The target is a bacterial molecular chaperone.

Target sequence: MDLLSKKILAELEHMQQAGRLLRNMSLARMLPMDSGGWQPPLDVYEGEDEFYIYCDLAGADRDSLSVIAEEHRVRISGRRQLPPRHAIVCVHQLEIELGPFNRVVSLPAAIDVDRVTSAYQQGMLIITMPKKQRKSKVNIRITPGE

Starting minibinder: GVRRYRLIKMIGGKEYTAVAEVPEDVVDDEEKTVLLVEQFLEQNPEVLNSIEFAVQAIRQIMATMGVRELSRESLQRIAEVIDNQ

Here is the predicted structure of the unmutated complex.
Amino acid sequence: MDLLSKKILAELEHMQQAGRLLRNMSLARMLPMDSGGWQPPLDVYEGEDEFYIYCDLAGADRDSLSVIAEEHRVRISGRRQLPPRHAIVCVHQLEIELGPFNRVVSLPAAIDVDRVTSAYQQGMLIITMPKKQRKSKVNIRITPGE
Amino acid sequence: GVRRYRLIKMIGGKEYTAVAEVPEDVVDDEEKTVLLVEQFLEQNPEVLNSIEFAVQAIRQIMATMGVRELSRESLQRIAEVIDNQ
């Protein structure tokens, strides 16, 4: 095993060991460990040739965004944290969901996986999913004699 | 048959994509995750220029698939793909 792969695996094993430690300690009860993260709100739109997902991820870490699409399902993950403020001395209200997020969306028709794209614009994650090309089973509708 | 996956990941300010195939009889999420990682790294070898970016890519695929840990055997398979780049 080459030096590069050894270093990458060592870092992964270290992170996995740290995660096990946190889950085994009472502090793990303070972390969102039960679902793989909070679920961002989203809308799904259907056009004639495409589906669109608009996912509200204002303030998300752009470099953590991950989309995995398959024929009838899209998975979204990432992380959101607030900028730190050293001047904070008291908290009066907490409603914003923070930390890792994960959302799975089912689609009513097959998508063309190879042409799925995403963009993060003004805090909104937008996923464009072209529908899978319909193979016409009606070639027999070609009417001779016209 | 195979199931096809489109992977879209932001790493170090850049967008990386892959199209991966998983045999339909593979139902284990860890095995699916390893196959996705292997094919993502094969299609985006430049991610391996940074240990930090490589680790981020692997962890992000794991998180998206809901997999918290990879077994030693799975990590060794990924190492072989990395060694072959």

Every structure and binding effect described here is a computational prediction, not a measurement.

## Design 1: Y5M/R6Y

Y5M/R6Y scores far below the starting binder, which remains the template for further mutations. In the template's first strand, Tyr5 lies against target Ile68 and Glu70, while Arg6 pairs backbones with target Ala69 and reaches Val113 and Val116. The mutant cannot be placed on the target with confidence, so neither mutation can be singled out.

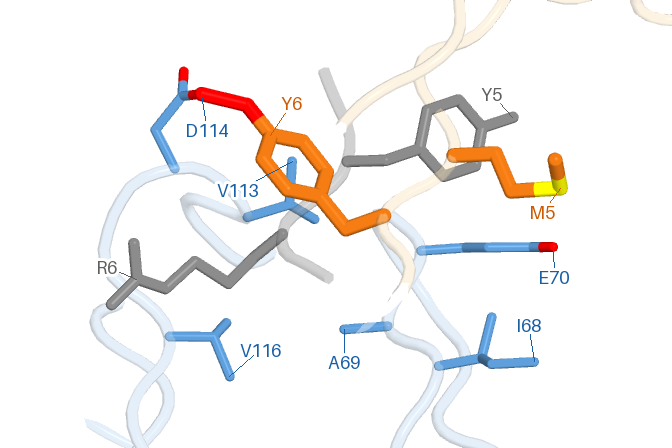
Y5M/R6Y near target Ile68, Ala69, Glu70, Val113 and Val116, with old side chains in gray, new ones in orange and target residues in blue. Throughout, dashed lines are the polar contacts of just the one model drawn; only those that persist from model to model count as bonds in the text.

## Design 2: I61G/E69L

The pair I61G/E69L also scores far below the template. Binder Glu69, in a loop, forms salt bridges with target Arg20 and Arg23, which leucine cannot do. Ile61 only grazes the target, but glycine there may destabilize the binder's third helix. Again no reliable pose emerges, so both explanations are tentative.

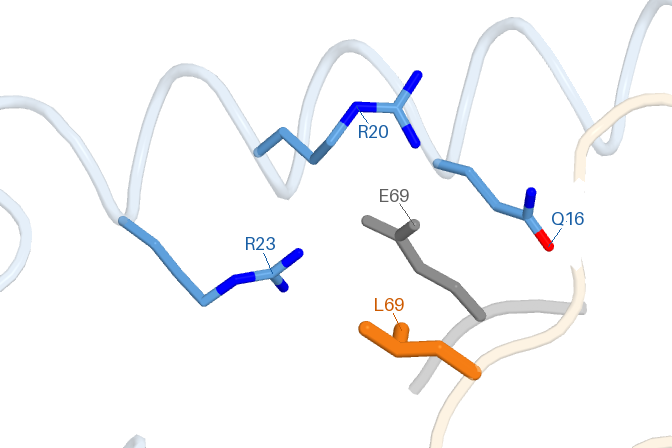
E69L, with the variant laid onto the earlier pose, beside target Gln16, Arg20 and Arg23.

## Design 3: V55Y/M65D

With V55Y/M65D, the design falls far below the template. In the third helix, Val55 nestles among target Ile8, Glu11, Leu12 and Met15. Tyrosine reaches Met15 and Gln16 instead, and nearby binder Ile51 loses its hold on the target. Met65 covers target Ile68 and Arg75, whereas the short, charged aspartate finds no lasting partner. Hydrophobic contact is lost in both places.

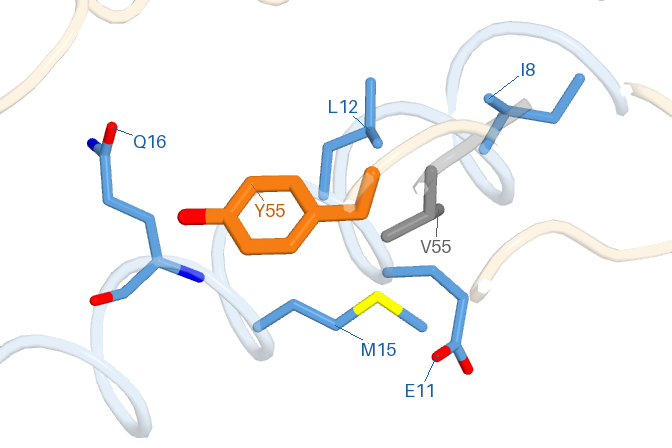
V55Y among target Ile8, Glu11, Leu12, Met15 and Gln16.

## Design 4: L48M/I82L

L48M/I82L scores below the template. Binder residue 48 is marginal to the interface in either form. In the fourth helix, Ile82 meets target Leu4, Ser5 and Ile8, and leucine keeps only the latter two. Binder Arg59 also slips off target Leu12, so the fit along this target helix may be sensitive even to conservative changes.

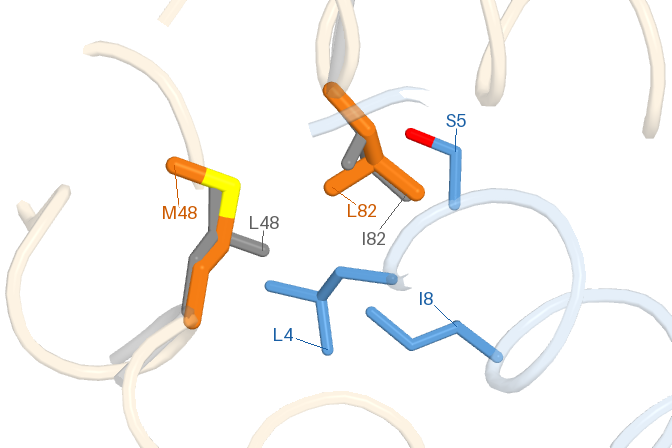
L48M/I82L near target Leu4, Ser5 and Ile8.

## Design 5: L36Y/R59M

L36Y/R59M lands below the template too. Leu36, in the binder's first helix, rests on target Ile68, a contact tyrosine does not sustain. Met59 touches target Leu12 and Met15 just as arginine does. The lost cover on Ile68 is a plausible cause, though contacts also shift along the binder's first strand.

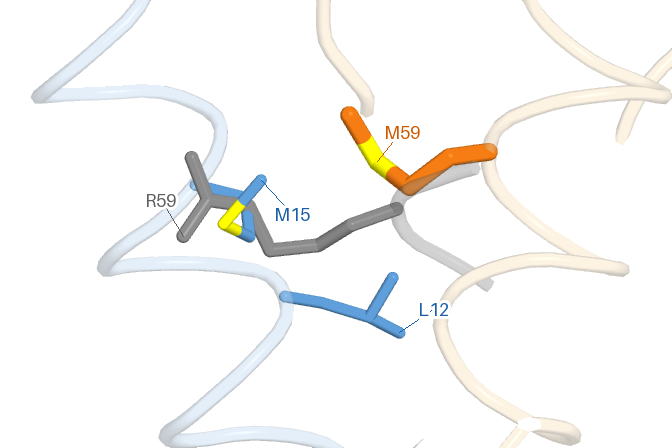
R59M beside target Leu12 and Met15, with the old binder laid onto the new pose.

## Design 6: V55Y/R68E

V55Y/R68E scores above the template and replaces it. Binder Arg68 puts a positive loop charge next to target Arg23, and glutamate turns that likely repulsion into a salt bridge. Tyr55 keeps target Glu11, Leu12 and Met15 but gives up Ile8. The charge reversal is the more persuasive explanation, although it is not isolated. Since tyrosine is accommodated here, M65D becomes the stronger suspect in design 3.

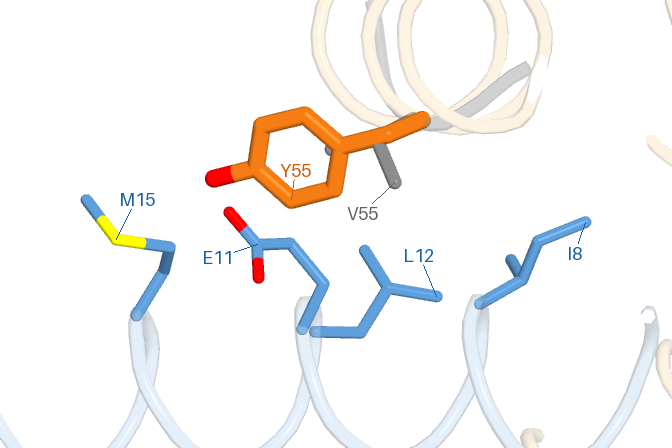
V55Y against target Ile8, Glu11, Leu12 and Met15.

## Design 7: R6I/E69G

R6I/E69G drops far below the new template. Binder Ile6 preserves the backbone pairing with target Ala69 but loses arginine's hydrogen bond to the Val116 backbone and its contact with Asp114. Gly69 gives up the salt bridge to target Arg20 and merely brushes Gln16. Both mutations remove a polar anchor, and either could account for the fall.

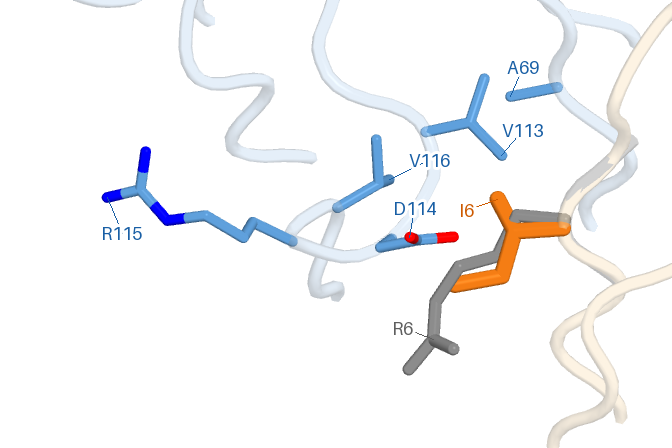
R6I beside target Ala69, Val113, Asp114 and Val116.

## Design 8: I51F/D83E

Combining I51F with D83E gives a design far below the template. Ile51, in the third helix, sits on target Leu4 and Lys7. Phenylalanine lies instead by Glu11, Leu12 and Met15, suggesting that its bulk shifts the helices against each other. Binder Glu83 keeps the hydrogen bond to target Ser5 and stays near the like-charged Asp2, but loses aspartate's bond to the Asp2 backbone.

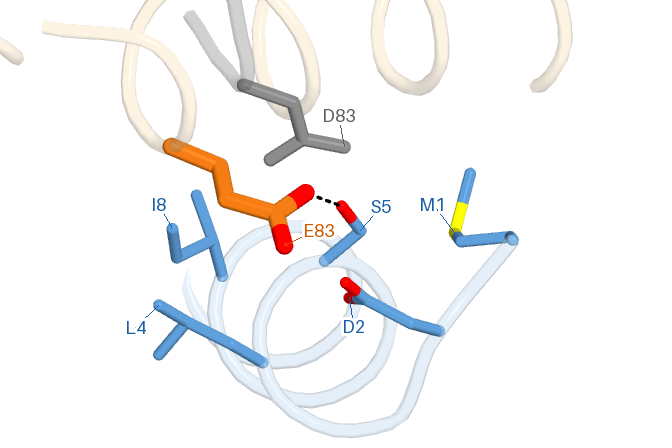
D83E near target Met1, Asp2, Leu4 and Ser5.

## Design 9: Y5M/R59A

Y5M/R59A scores far below the template, and the local contacts do little to explain it. Binder Met5 still meets target Ile68 and Glu70, and Ala59 touches target Met15, which arginine only skims in this template. Elsewhere, binder Met10, Gln56 and Gln60 lose contacts with target Asp63. Both designs carrying Y5M fare badly, hinting that the aromatic ring matters.

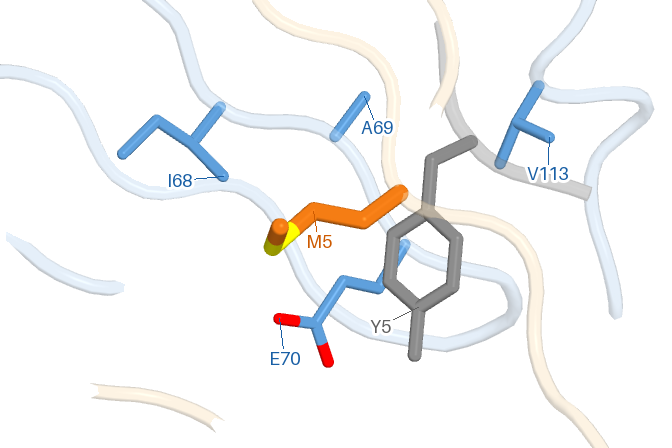
Y5M beside target Ile68 and Glu70.

## Design 10: R4H/E69M

The R4H/E69M design comes in far below the template. On the first strand, His4 retains contact with target Val113 but loses arginine's salt bridge to Asp114. Binder Met69 lies against target Arg20 without pairing with its charge. Every replacement of Glu69 so far accompanies a large drop, which points to a need for the acid, although a second mutation is always present.

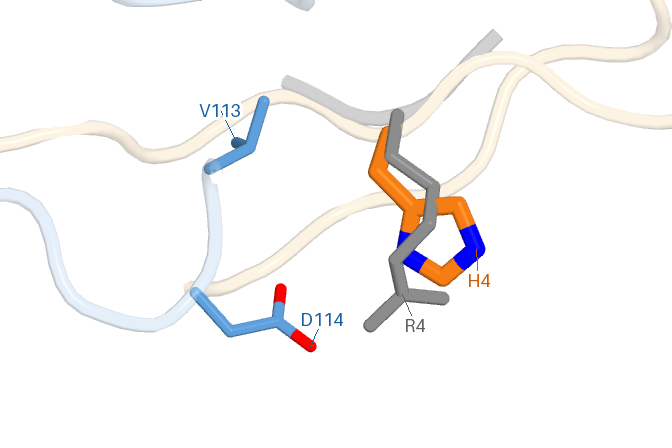
R4H next to target Val113 and Asp114.

## Design 11: R6K/A63E

R6K/A63E scores above the template, and both mutations are carried forward. Binder Lys6 maintains the strand pairing with target Ala69 and hydrogen-bonds to the backbones of Asp114 and Val116, something the side chains of isoleucine and other aliphatic residues cannot do. In the third helix, Ala63 hardly reaches the target, whereas glutamate forms a salt bridge with target Arg79. Either change could contribute to the predicted gain.

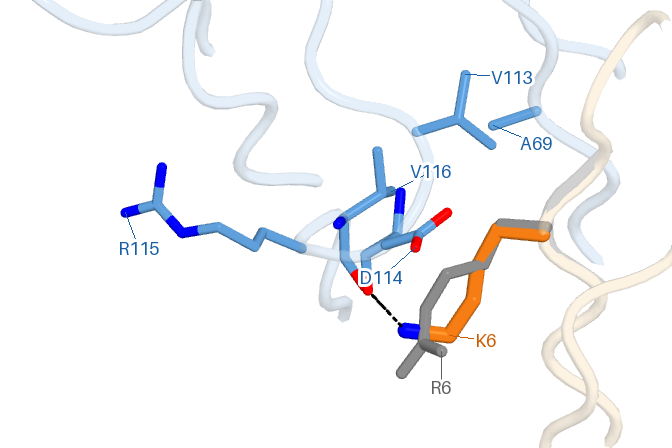
R6K beside target Ala69, Val113, Asp114 and Val116.

## Design 12: I8W/A79T

I8W/A79T sits far below the template. Binder Ile8 pairs backbones with target Val67 and tucks against Val116 and Thr117. Tryptophan keeps the pairing but moves toward target Leu65, Ser66, Ser118 and Leu125, while neighboring binder Leu7 and Lys9 lose contacts. Thr79 meets target Met1 and Leu9 as alanine does, so an oversized ring disturbing the strand seems the likelier cause.

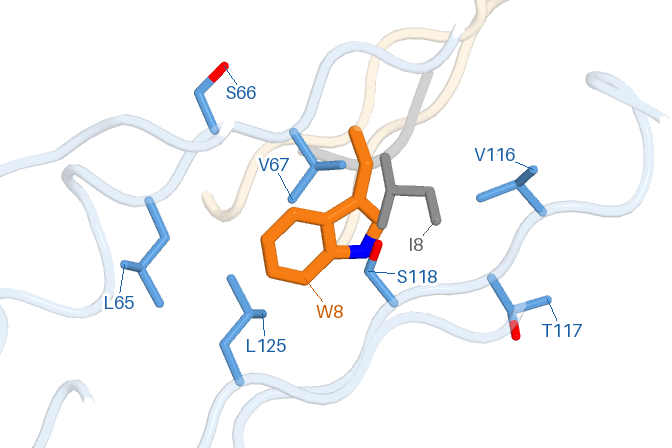
I8W among target Leu65, Ser66, Val67, Val116, Thr117, Ser118 and Leu125.

## Design 13: K9N/Y55V

K9N/Y55V rises above the template and takes its place. Binder Asn9 keeps lysine's hydrogen bond to target Ser66 with a shorter, neutral side chain. Restoring Val55 recovers target Ile8 at the expense of Leu12, and binder Gln60 gains hydrogen bonds to the backbones of target Ser64 and Leu65. The compact valine may seat the helix better, though its effect cannot be separated from that of K9N.

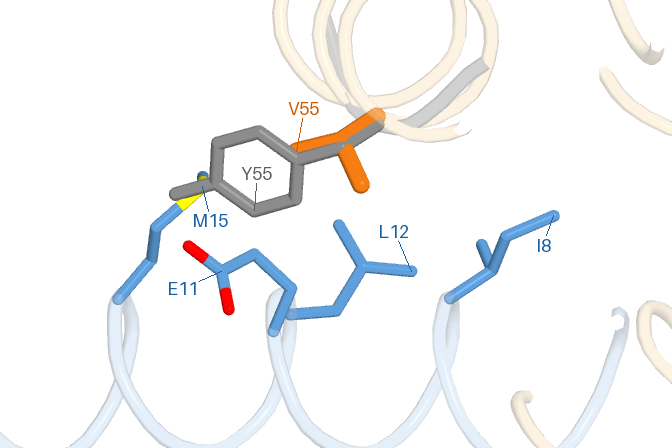
Y55V against target Ile8, Glu11, Leu12 and Met15.

## Design 14: E63K/D83N

With E63K/D83N, the design scores far below the template. Binder Lys63 loses the salt bridge to target Arg79 and the backbone hydrogen bond to Asn102, and finds nothing stable in return. Binder Asn83 keeps the hydrogen bonds to target Asp2 and Ser5 and removes a like-charge pairing, though it no longer touches Met1. The positive charge introduced near Arg79 is the more probable problem.

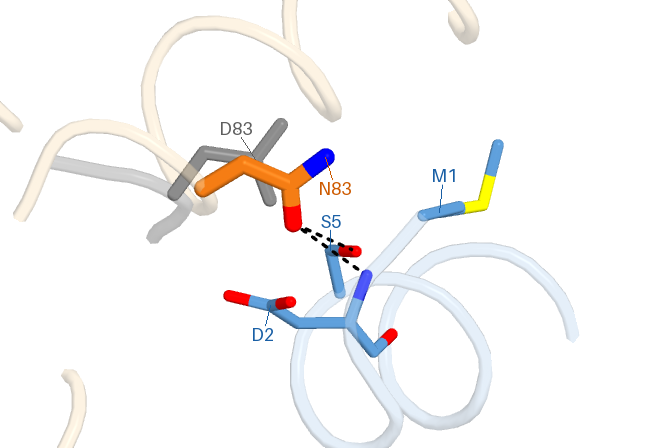
D83N near target Met1, Asp2 and Ser5.

## Design 15: I8L/T64N

I8L/T64N scores about level with the template, which is retained. Binder Leu8 preserves isoleucine's contacts and adds side-chain contact with target Val67. In the third helix, Asn64 keeps threonine's hydrogen bonds to target Ser66 and Ser77 and adds others, including one to the Arg75 backbone. Binder Gln60 meanwhile loses its bonds to the target backbone, perhaps offsetting the gains.

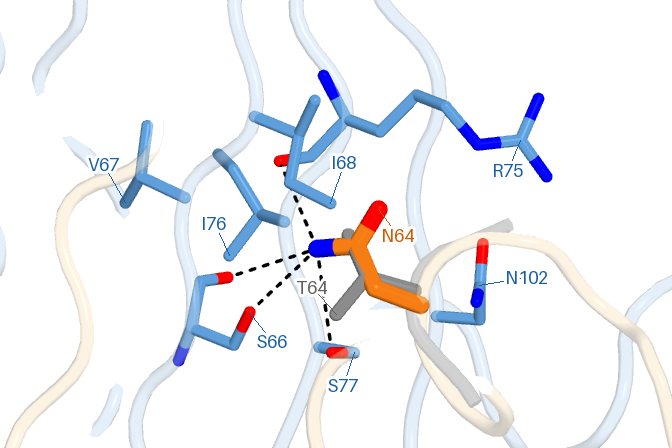
T64N among target Ser66, Ile68, Arg75, Ser77 and Asn102.

## Design 16: Q56N/M62V

Q56N/M62V makes little difference, and the template stays. Both positions lie in the binder's third helix. The shorter Asn56 loses glutamine's hydrogen bond to the target Asp63 backbone, and Val62 loses methionine's faint contact with target Gln16. Binder Gln60 again lets go of the Ser64 and Leu65 backbones, so these polar contacts appear individually dispensable.

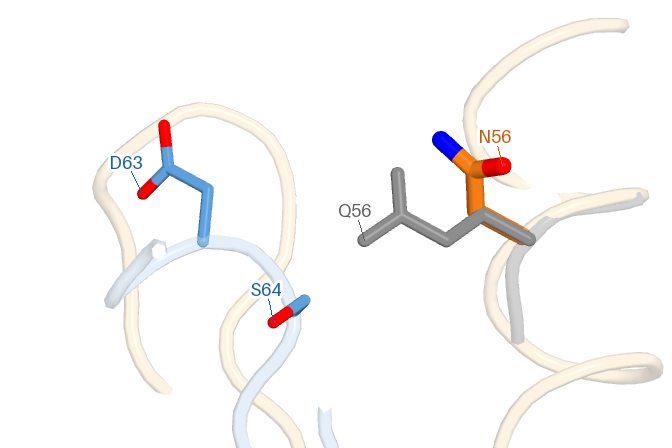
Q56N near target Asp63 and Ser64.

## Design 17: L36K/E68D

L36K/E68D roughly ties with the template, and neither mutation is kept. Binder Lys36 only grazes target Ile68, so losing leucine's contact need not be costly, which weakens that explanation for design 5. Binder Asp68 touches target Arg23 without forming the salt bridge. Having an acid in place of a like charge may matter more there than the exact pairing.

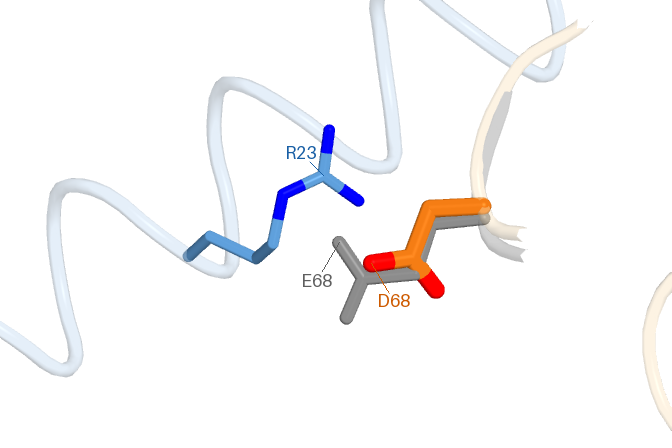
E68D next to target Arg23.

## What the target wants

The best design is design 13, which carries R6K/K9N/A63E/R68E relative to the start. It scores far above the starting binder, and its interface is predicted with confidence.

Final sequence: GVRRYKLINMIGGKEYTAVAEVPEDVVDDEEKTVLLVEQFLEQNPEVLNSIEFAVQAIRQIMETMGVEELSRESLQRIAEVIDNQ

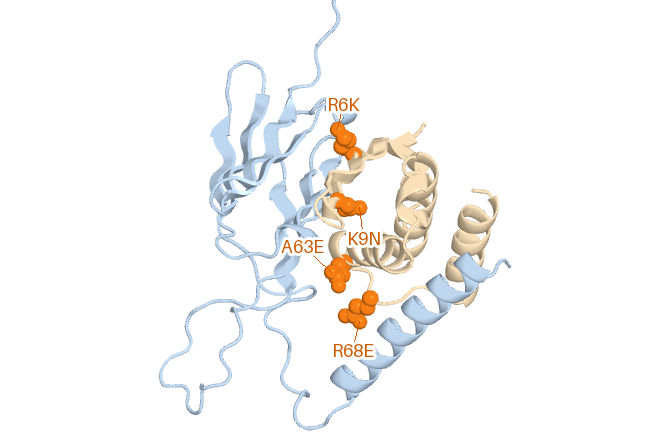
The final complex, with the target in pale blue, the binder in pale orange and side chains that differ from the start as orange spheres.

The predictions favor a binder strand that pairs with target Leu65, Val67 and Ala69. Along it, they favor Arg4 facing target Asp114, tyrosine at 5, a long hydrogen-bond donor such as lysine at 6, isoleucine or leucine at 8, and a polar residue at 9 for target Ser66.

Against the target's N-terminal helix, the preferred side chains are compact and aliphatic, as with binder Ile51, Val55 and Ile82. Binder Met65 covers target Ile68, and threonine or asparagine at 64 satisfies target Ser66 and Ser77. The target's arginines call for acids: binder Glu63 for Arg79, glutamate or aspartate at 68 for Arg23, and Glu69 for Arg20 and Arg23.

The predictions disfavor positive charge at binder positions 63 and 68, removal of the acid at 69, large rings at 8 or 51, and aspartate at 65. Because the mutations come in pairs, each of these preferences remains an inference.